# Side-chain substitutions in a minibinder against a sigma-70 factor

The target is a sigma-70 family RNA polymerase sigma factor from Actinomycetes.

Target sequence: MESPDELTRLALAARDGRDPWAVEDFVRAVQGDVWRLCAHLGDADRADDLAQDCFVRVLRSLRSFRGDAPVRPWLFTIVRRVVADDIRARQRRRREPVAPAAAV

Starting binder sequence: NNGRVLTKKEKQTLISIIAYAPRSGKFEEDEEIEALLNKVLERYSSDHALEALKALYEKGKITEESYKRYRKILEKLKKERKRRGLEN

Predicted starting complex, target first:
């Protein structure tokens, strides 16, 4: 039987234990959906890098996951935040002037 | 464990496992880090793990201190595994 509660159980096992295979199980369960959302919100060329950044952020945030609600909405909130941050950072780098040339 | 080429998903998973540990608060002692890395090496080679660790450092995702600490332990395990015939 597969349910939203099972994904939440995987997230809690990853949060609470020292077992790298709990982390692997959680990541594998959501890898495809995270990639697709990154490709949709960002672009396909960056989706692999964005997904990796998402997993780093998600796993670091697990200790703040309360477990009193399904993990999937919480996860996707983080994904959207990571992609939005990336877009802003890329736009800032493109718009940020190089120090004015001596052409004053 | 045998130098096989990892799929993209496997690389993401391994990087995620290694990125998790330094900031989790659960692996503060070298013995805890070594236990984690020994479990990782049940499914991945020491070279896979070293590459994942280096990738995280190069992307600025772990501190230089964490990188050096994990690398030192991983290199120790690599040498031990070579002596035992578990890796080349």
């Amino acid at each position: 039987m597969e349910s939203p509660d099972e994904l939440t159980r995987l997230a809690l096992a990853a949060r609470d234990g020292r077992d790298p295979w709990a982390v692997e199980d959680f990541v594998r369960a959501v890898q495809g959906d995270v990639w697709r959302l990154c490709a949709h919100l960002g672009d396909a060329d960056r989706a692999d890098d964005l997904a990796q950044d998402c997993f780093v952020r998600v796993l670091r945030s697990l200790r703040s996951f309360r477990g009193d609600a399904p993990v999937r909405p919480w996860l996707f909130t983080i994904v959207r935040r990571v992609v939005a941050d990336d877009i802003r950072a890329r736009q800032r780098r493109r718009r940020e002037p190089v120090a004015p040339a001596a052409a004053v | 464990n045998n130098g096989r080429v990892l799929t993209k998903k496997e690389k993401q998973t391994l990087i995620s496992i290694i990125a998790y540990a330094p900031r989790s608060g659960k692996f503060e002692e070298d013995e805890e880090i070594e236990a984690l890395l020994n479990k990782v090496l049940e499914r991945y080679s020491s070279d896979h793990a070293l590459e994942a660790l280096k990738a995280l450092y190069e992307k600025g995702k772990i501190t230089e201190e964490s990188y050096k600490r994990y690398r030192k332990i991983l290199e120790k395990l690599k040498k031990e595994r070579k002596r035992r015939g578990l890796e080349n």

All structures and outcomes here are computed predictions, and none has been tested by experiment.

## Contacts from the binder's first and second helices

In the starting design, which is the first template, binder K8 on helix 1 lies against target D48 and forms a salt bridge with it. What does K8->L do?

The modelled interaction gets much weaker. Leucine still touches D48 but cannot pair with its charge, and hydrogen bonds from binder Y20 and K26 to the target backbone also disappear. The lysine probably helps hold the helix in position, and it stays.

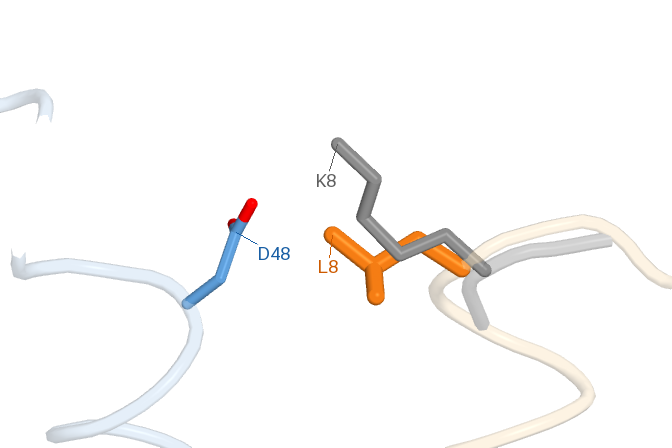
K8->L beside target D48, with the old side chain in gray, the new one in orange and target residues in blue. Only one of the repeated predictions is pictured each time, with dashes for its possible hydrogen bonds; only those that persist from model to model count as bonds in the text.

Binder L36, on helix 2, rests on target P20. How does L36->F compare?

This mutant ranks higher and becomes the template. Phenylalanine keeps the contact with P20 and also reaches target R18. A broad aromatic ring plausibly covers the proline and the neighboring arginine better than leucine can.

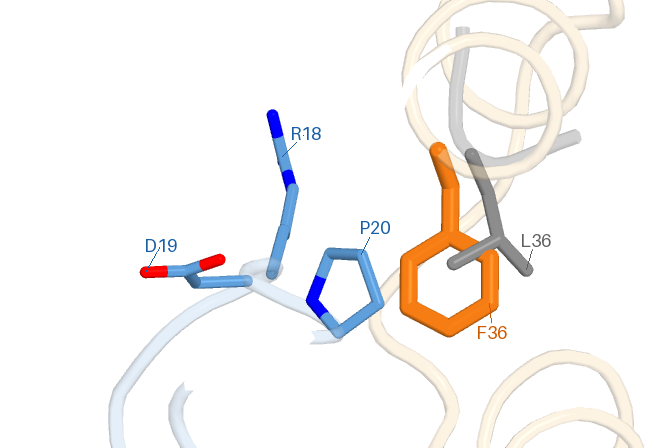
L36->F with target R18, D19 and P20.

Binder I17, on helix 1, sits against target P20, V23 and E24. What follows from I17->N?

Predicted affinity is far lower, and the binder can no longer be placed reliably on the target. A polar amide is probably a poor match for the nonpolar surface of a proline and a valine. The template keeps I17.

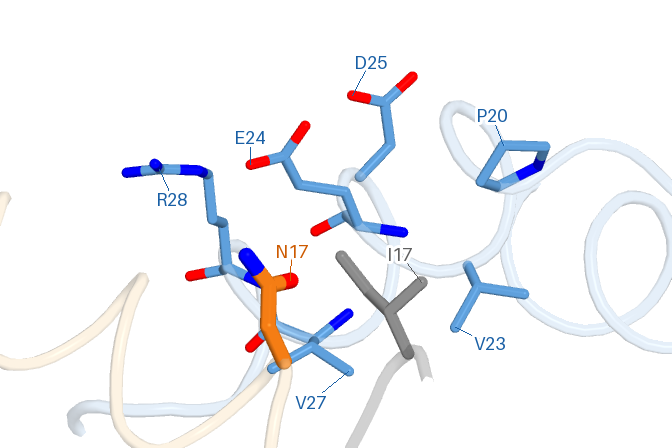
I17->N, overlaid on the earlier pose, near target P20, V23 and E24.

## The end of helix 1 and the following loop

Binder R23 leans on target R60, bringing like charges together, while its backbone hydrogen-bonds to target R63. What is the effect of R23->W?

The ranking is essentially unchanged, so the template stays as it is. Tryptophan keeps the R60 contact and the backbone bond, although binder S24 loses its own bond to R63. Either the charge repulsion costs little, or the bulky ring offsets the benefit of removing it.

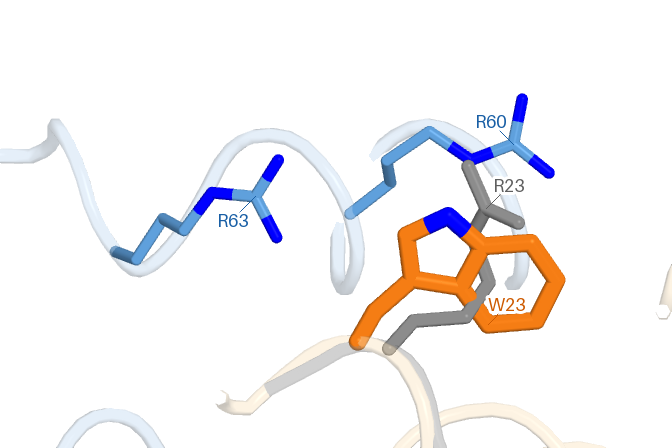
R23->W with target R60 and R63.

In the loop, binder K26 hydrogen-bonds to the backbone of target R15, and its own backbone bonds to target R18. How does K26->Q fare?

It ranks lower and is set aside. Glutamine bonds instead to target R63 and the backbone of target D16, and touches target G17. Meanwhile binder E32 and F36 lose their contacts with R18, suggesting that lysine helps keep this region aligned.

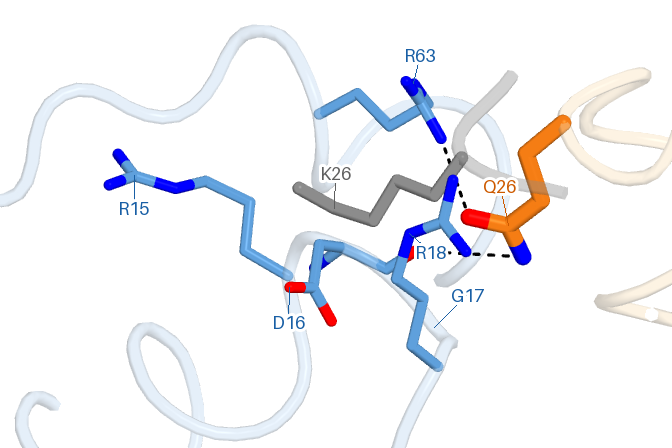
K26->Q among target R15, D16, G17, R18 and R63.

## The binder's helices and loop along the target face

Binder V40, on helix 2, touches target P20. What happens with V40->Y?

The mutant ranks far lower, with no dependable bound arrangement, and V40 is retained. There are no trustworthy new contacts to examine, but tyrosine may simply be too large for the space beside the proline.

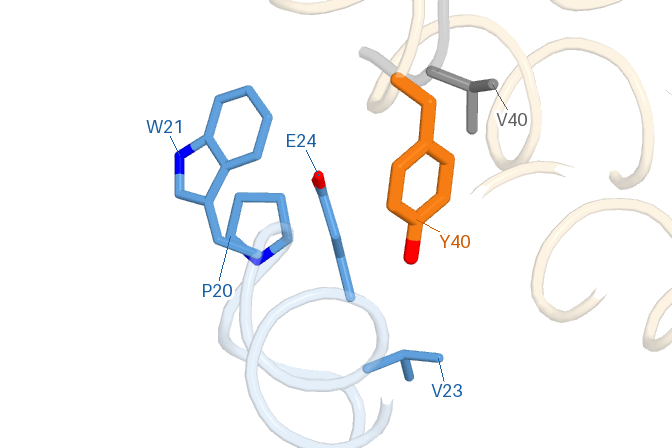
V40->Y near target P20, W21, V23 and E24.

Binder S16, on helix 1, hydrogen-bonds to target Q52. Where does S16->W leave the design?

Its predicted affinity is much lower, so serine stays. Tryptophan touches target V27, Q31, A51, Q52 and F55, but the hydrogen bond is gone, as are the salt bridges from binder K39 to target D19 and from binder K59 to target D53. The ring may wedge the partners out of alignment. Touching more residues does not necessarily mean a better fit.

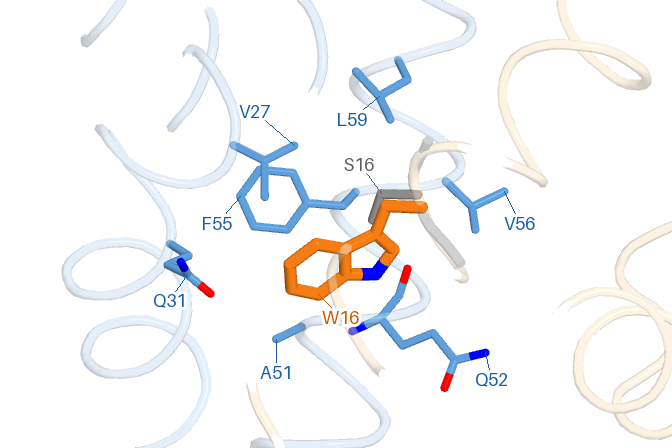
S16->W with target V27, Q31, A51, Q52 and F55.

Binder I17 still contacts target P20, V23 and the acidic E24. What comes of I17->K?

The modelled interaction is much weaker, and no reliable placement emerges. Lysine could in principle pair with E24, but it probably brings a charge into a spot that needs nonpolar packing. Isoleucine remains in the template.

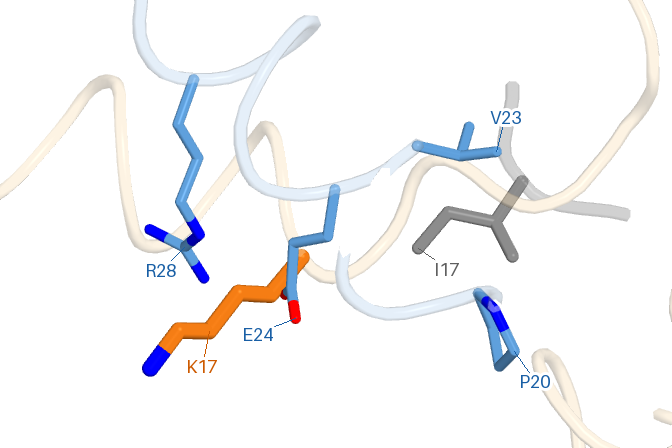
I17->K, overlaid on the earlier pose, near target P20, V23, E24 and R28.

Binder K26 ties the loop to target R15 and R18 through hydrogen bonds. How does K26->Y perform?

Predicted affinity is lower, and lysine is kept. Tyrosine bonds to the backbone of target D16 and lies against D16, G17 and R63, while binder K39 loses its salt bridge to target D19. Both glutamine and tyrosine give up the original bonds to R15 and R18, which appear to be worth more than the contacts replacing them.

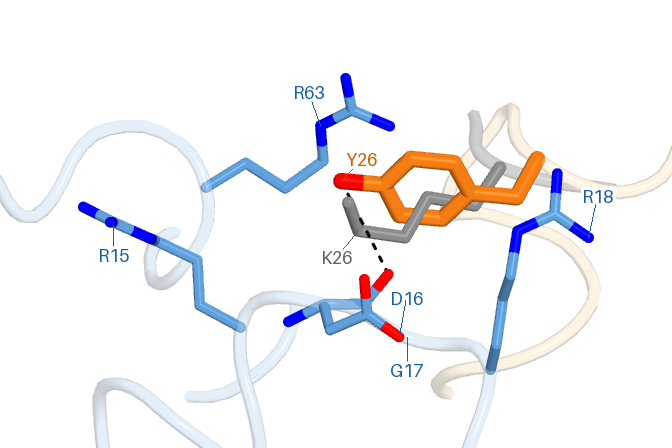
K26->Y among target R15, D16, G17, R18 and R63.

On helix 2, binder E32 forms a salt bridge with target R18. What does E32->I bring?

The mutant ranks much lower, lacks a credible docked position and is dropped. Isoleucine removes the charge, removes all side-chain hydrogen bonding and adds a branch close to the backbone. This substitution alone cannot show which change matters.

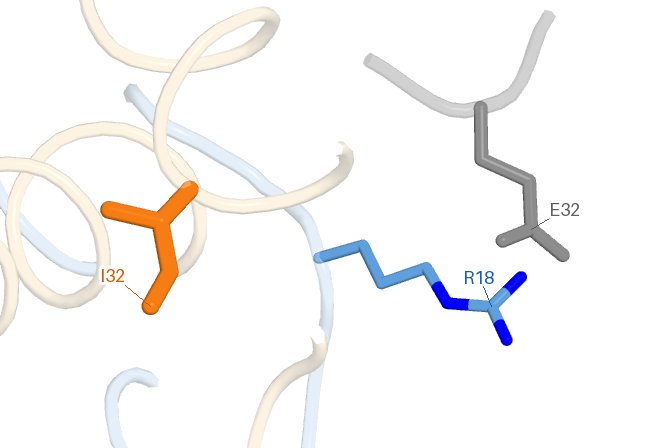
E32->I, overlaid on the earlier pose, beside target R18.

With binder I17 resting on target P20, V23 and E24, what is the result of I17->T?

The modelled interaction gets weaker, though less severely than with asparagine or lysine, and isoleucine stays. Threonine still touches P20 and V23 but loses E24. Its branched shape probably preserves part of the fit, while its smaller size and hydroxyl group leave less nonpolar surface.

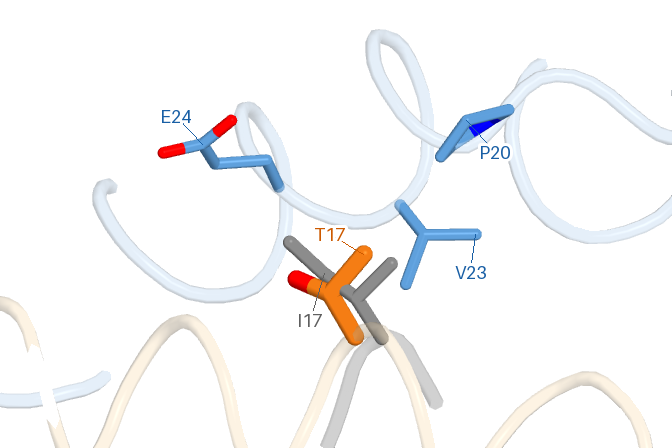
I17->T with target P20, V23 and E24.

One helical turn away, binder T13 contacts target E24 and V27 and hydrogen-bonds to target Q31. How does T13->I turn out?

Predicted affinity is higher, and this mutant is the new template. Isoleucine gives up the hydrogen bond and the V27 contact, and lies against E24 and Q31. Glutamate and glutamine have nonpolar stems, and covering them may be worth more here than the bond from threonine.

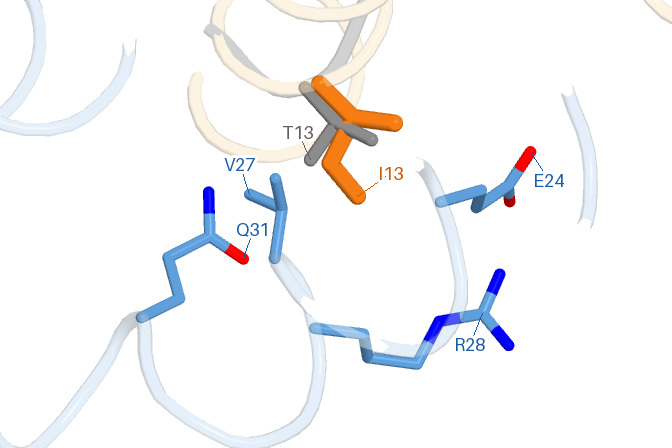
T13->I with target E24, V27, R28 and Q31.

## Positions near the target's arginines

Binder K61, in a loop after helix 3, forms a salt bridge with target D53. What does K61->N change?

The mutant ranks about level with the template and is not carried forward. Asparagine loses the salt bridge and touches target V56, while binder Q12, K26 and K39 pick up contacts. The charge pair may contribute little, or these adjustments may compensate for it.

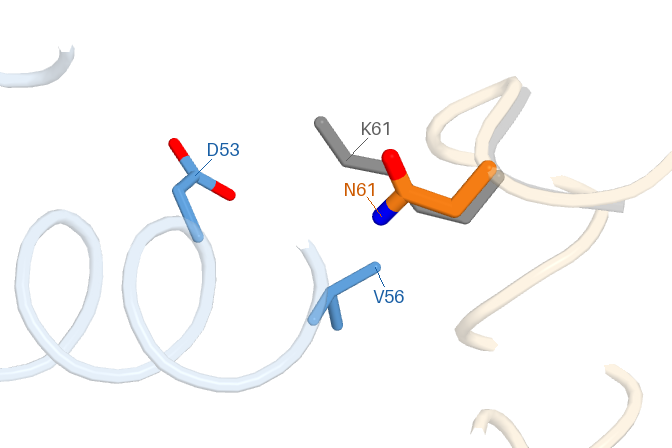
K61->N with target D53 and V56.

In the current template, binder R23 lies against target V56 and R60, still close to the positive charge of R60. What about R23->V?

The modelled interaction gets stronger, and the template takes on this substitution. Valine sits against target L59 and R60, and binder S16, K26 and E32 gain contacts, although binder I17 loses target V23. Tryptophan also removed the charge, without benefit in an earlier template, so the compact nonpolar shape of valine probably matters as well.

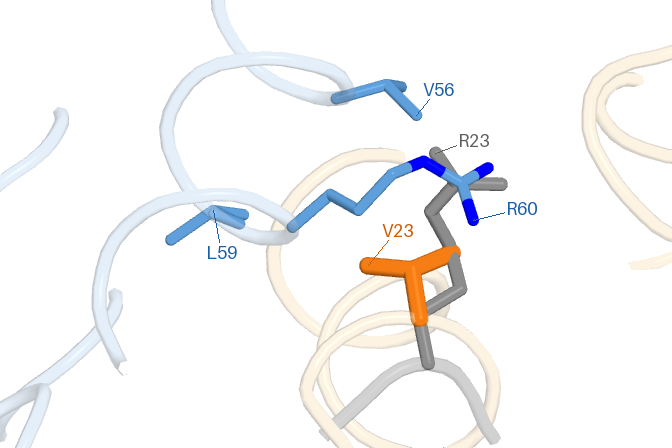
R23->V with target V56, L59 and R60.

Binder E32 now both lies along target R18 and forms a salt bridge with it. How does E32->Q compare?

Predicted affinity holds roughly steady, and the template keeps glutamate. Glutamine stays against R18 without the salt bridge, so the charge seems dispensable. The earlier drop with isoleucine more likely reflects the loss of a long, polar side chain of suitable shape.

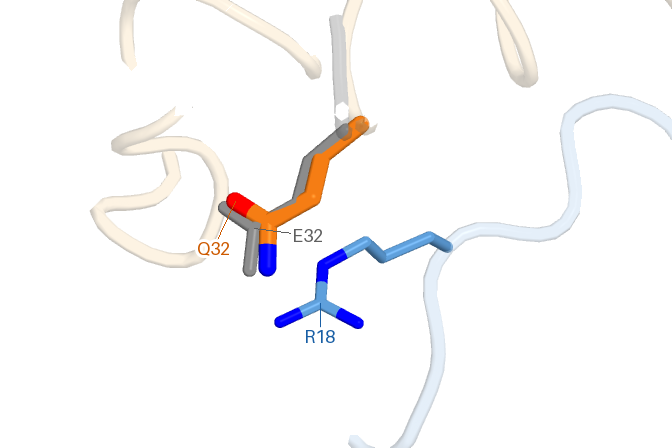
E32->Q beside target R18.

Binder S24, at the end of helix 1, only grazes target L59 and R63. What happens with S24->N?

This mutant ranks lower, and serine is retained. Asparagine hydrogen-bonds to the backbone of L59, and its own backbone bonds to R63. However, binder K26, E32 and K39 lose contacts with target G17, R18 and W21, respectively. The new bonds may come at the price of a poorer fit elsewhere.

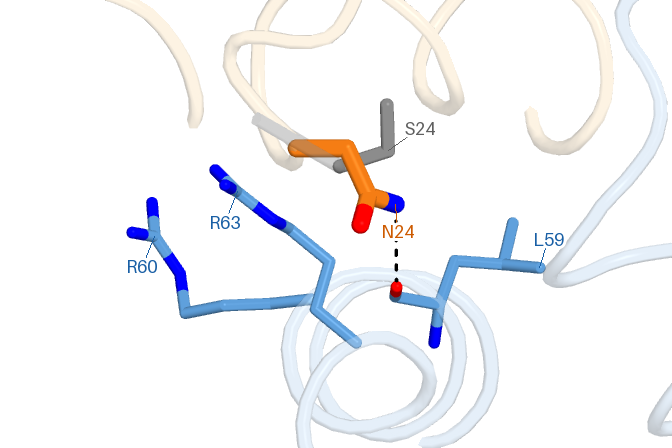
S24->N with target L59, R60 and R63.

## The interface as a whole

The best design carries T13->I/R23->V/L36->F. It ranks far higher than the starting design, and its interface is predicted with confidence.

Final binder sequence: NNGRVLTKKEKQILISIIAYAPVSGKFEEDEEIEAFLNKVLERYSSDHALEALKALYEKGKITEESYKRYRKILEKLKKERKRRGLEN

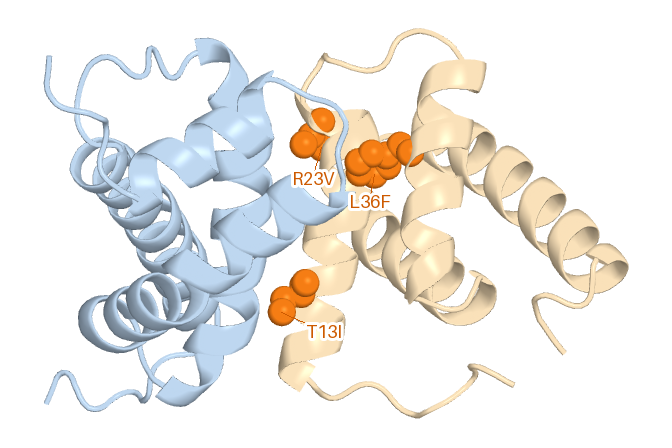
The final complex, with the target in pale blue, the binder in pale orange and the side chains that differ from the start as orange spheres.

The predictions favor closely fitted nonpolar side chains around target P20 and E24: isoleucine at binder positions 13 and 17, phenylalanine at 36 and a small residue such as valine at 40. Beside target L59 and R60, they favor a compact valine at binder position 23. Binder Y20 also spans target V23 and L59 and bonds to the target backbone, though it was never substituted.

Among polar contacts, the predictions favor binder K8 paired with target D48, a small serine at 16 bonding to target Q52, and K26 bonding to target R15 and R18. Position 32 appears to need a long polar side chain against R18, with glutamate or glutamine serving about equally. The charge at binder position 61 seems optional.

The changes to avoid are polar or charged residues at binder position 17, large rings at 16 or 40, leucine at 8, isoleucine at 32, glutamine or tyrosine at 26, and asparagine at 24. In these models, a new local contact is a poor bargain when it disturbs the fit across the rest of the interface.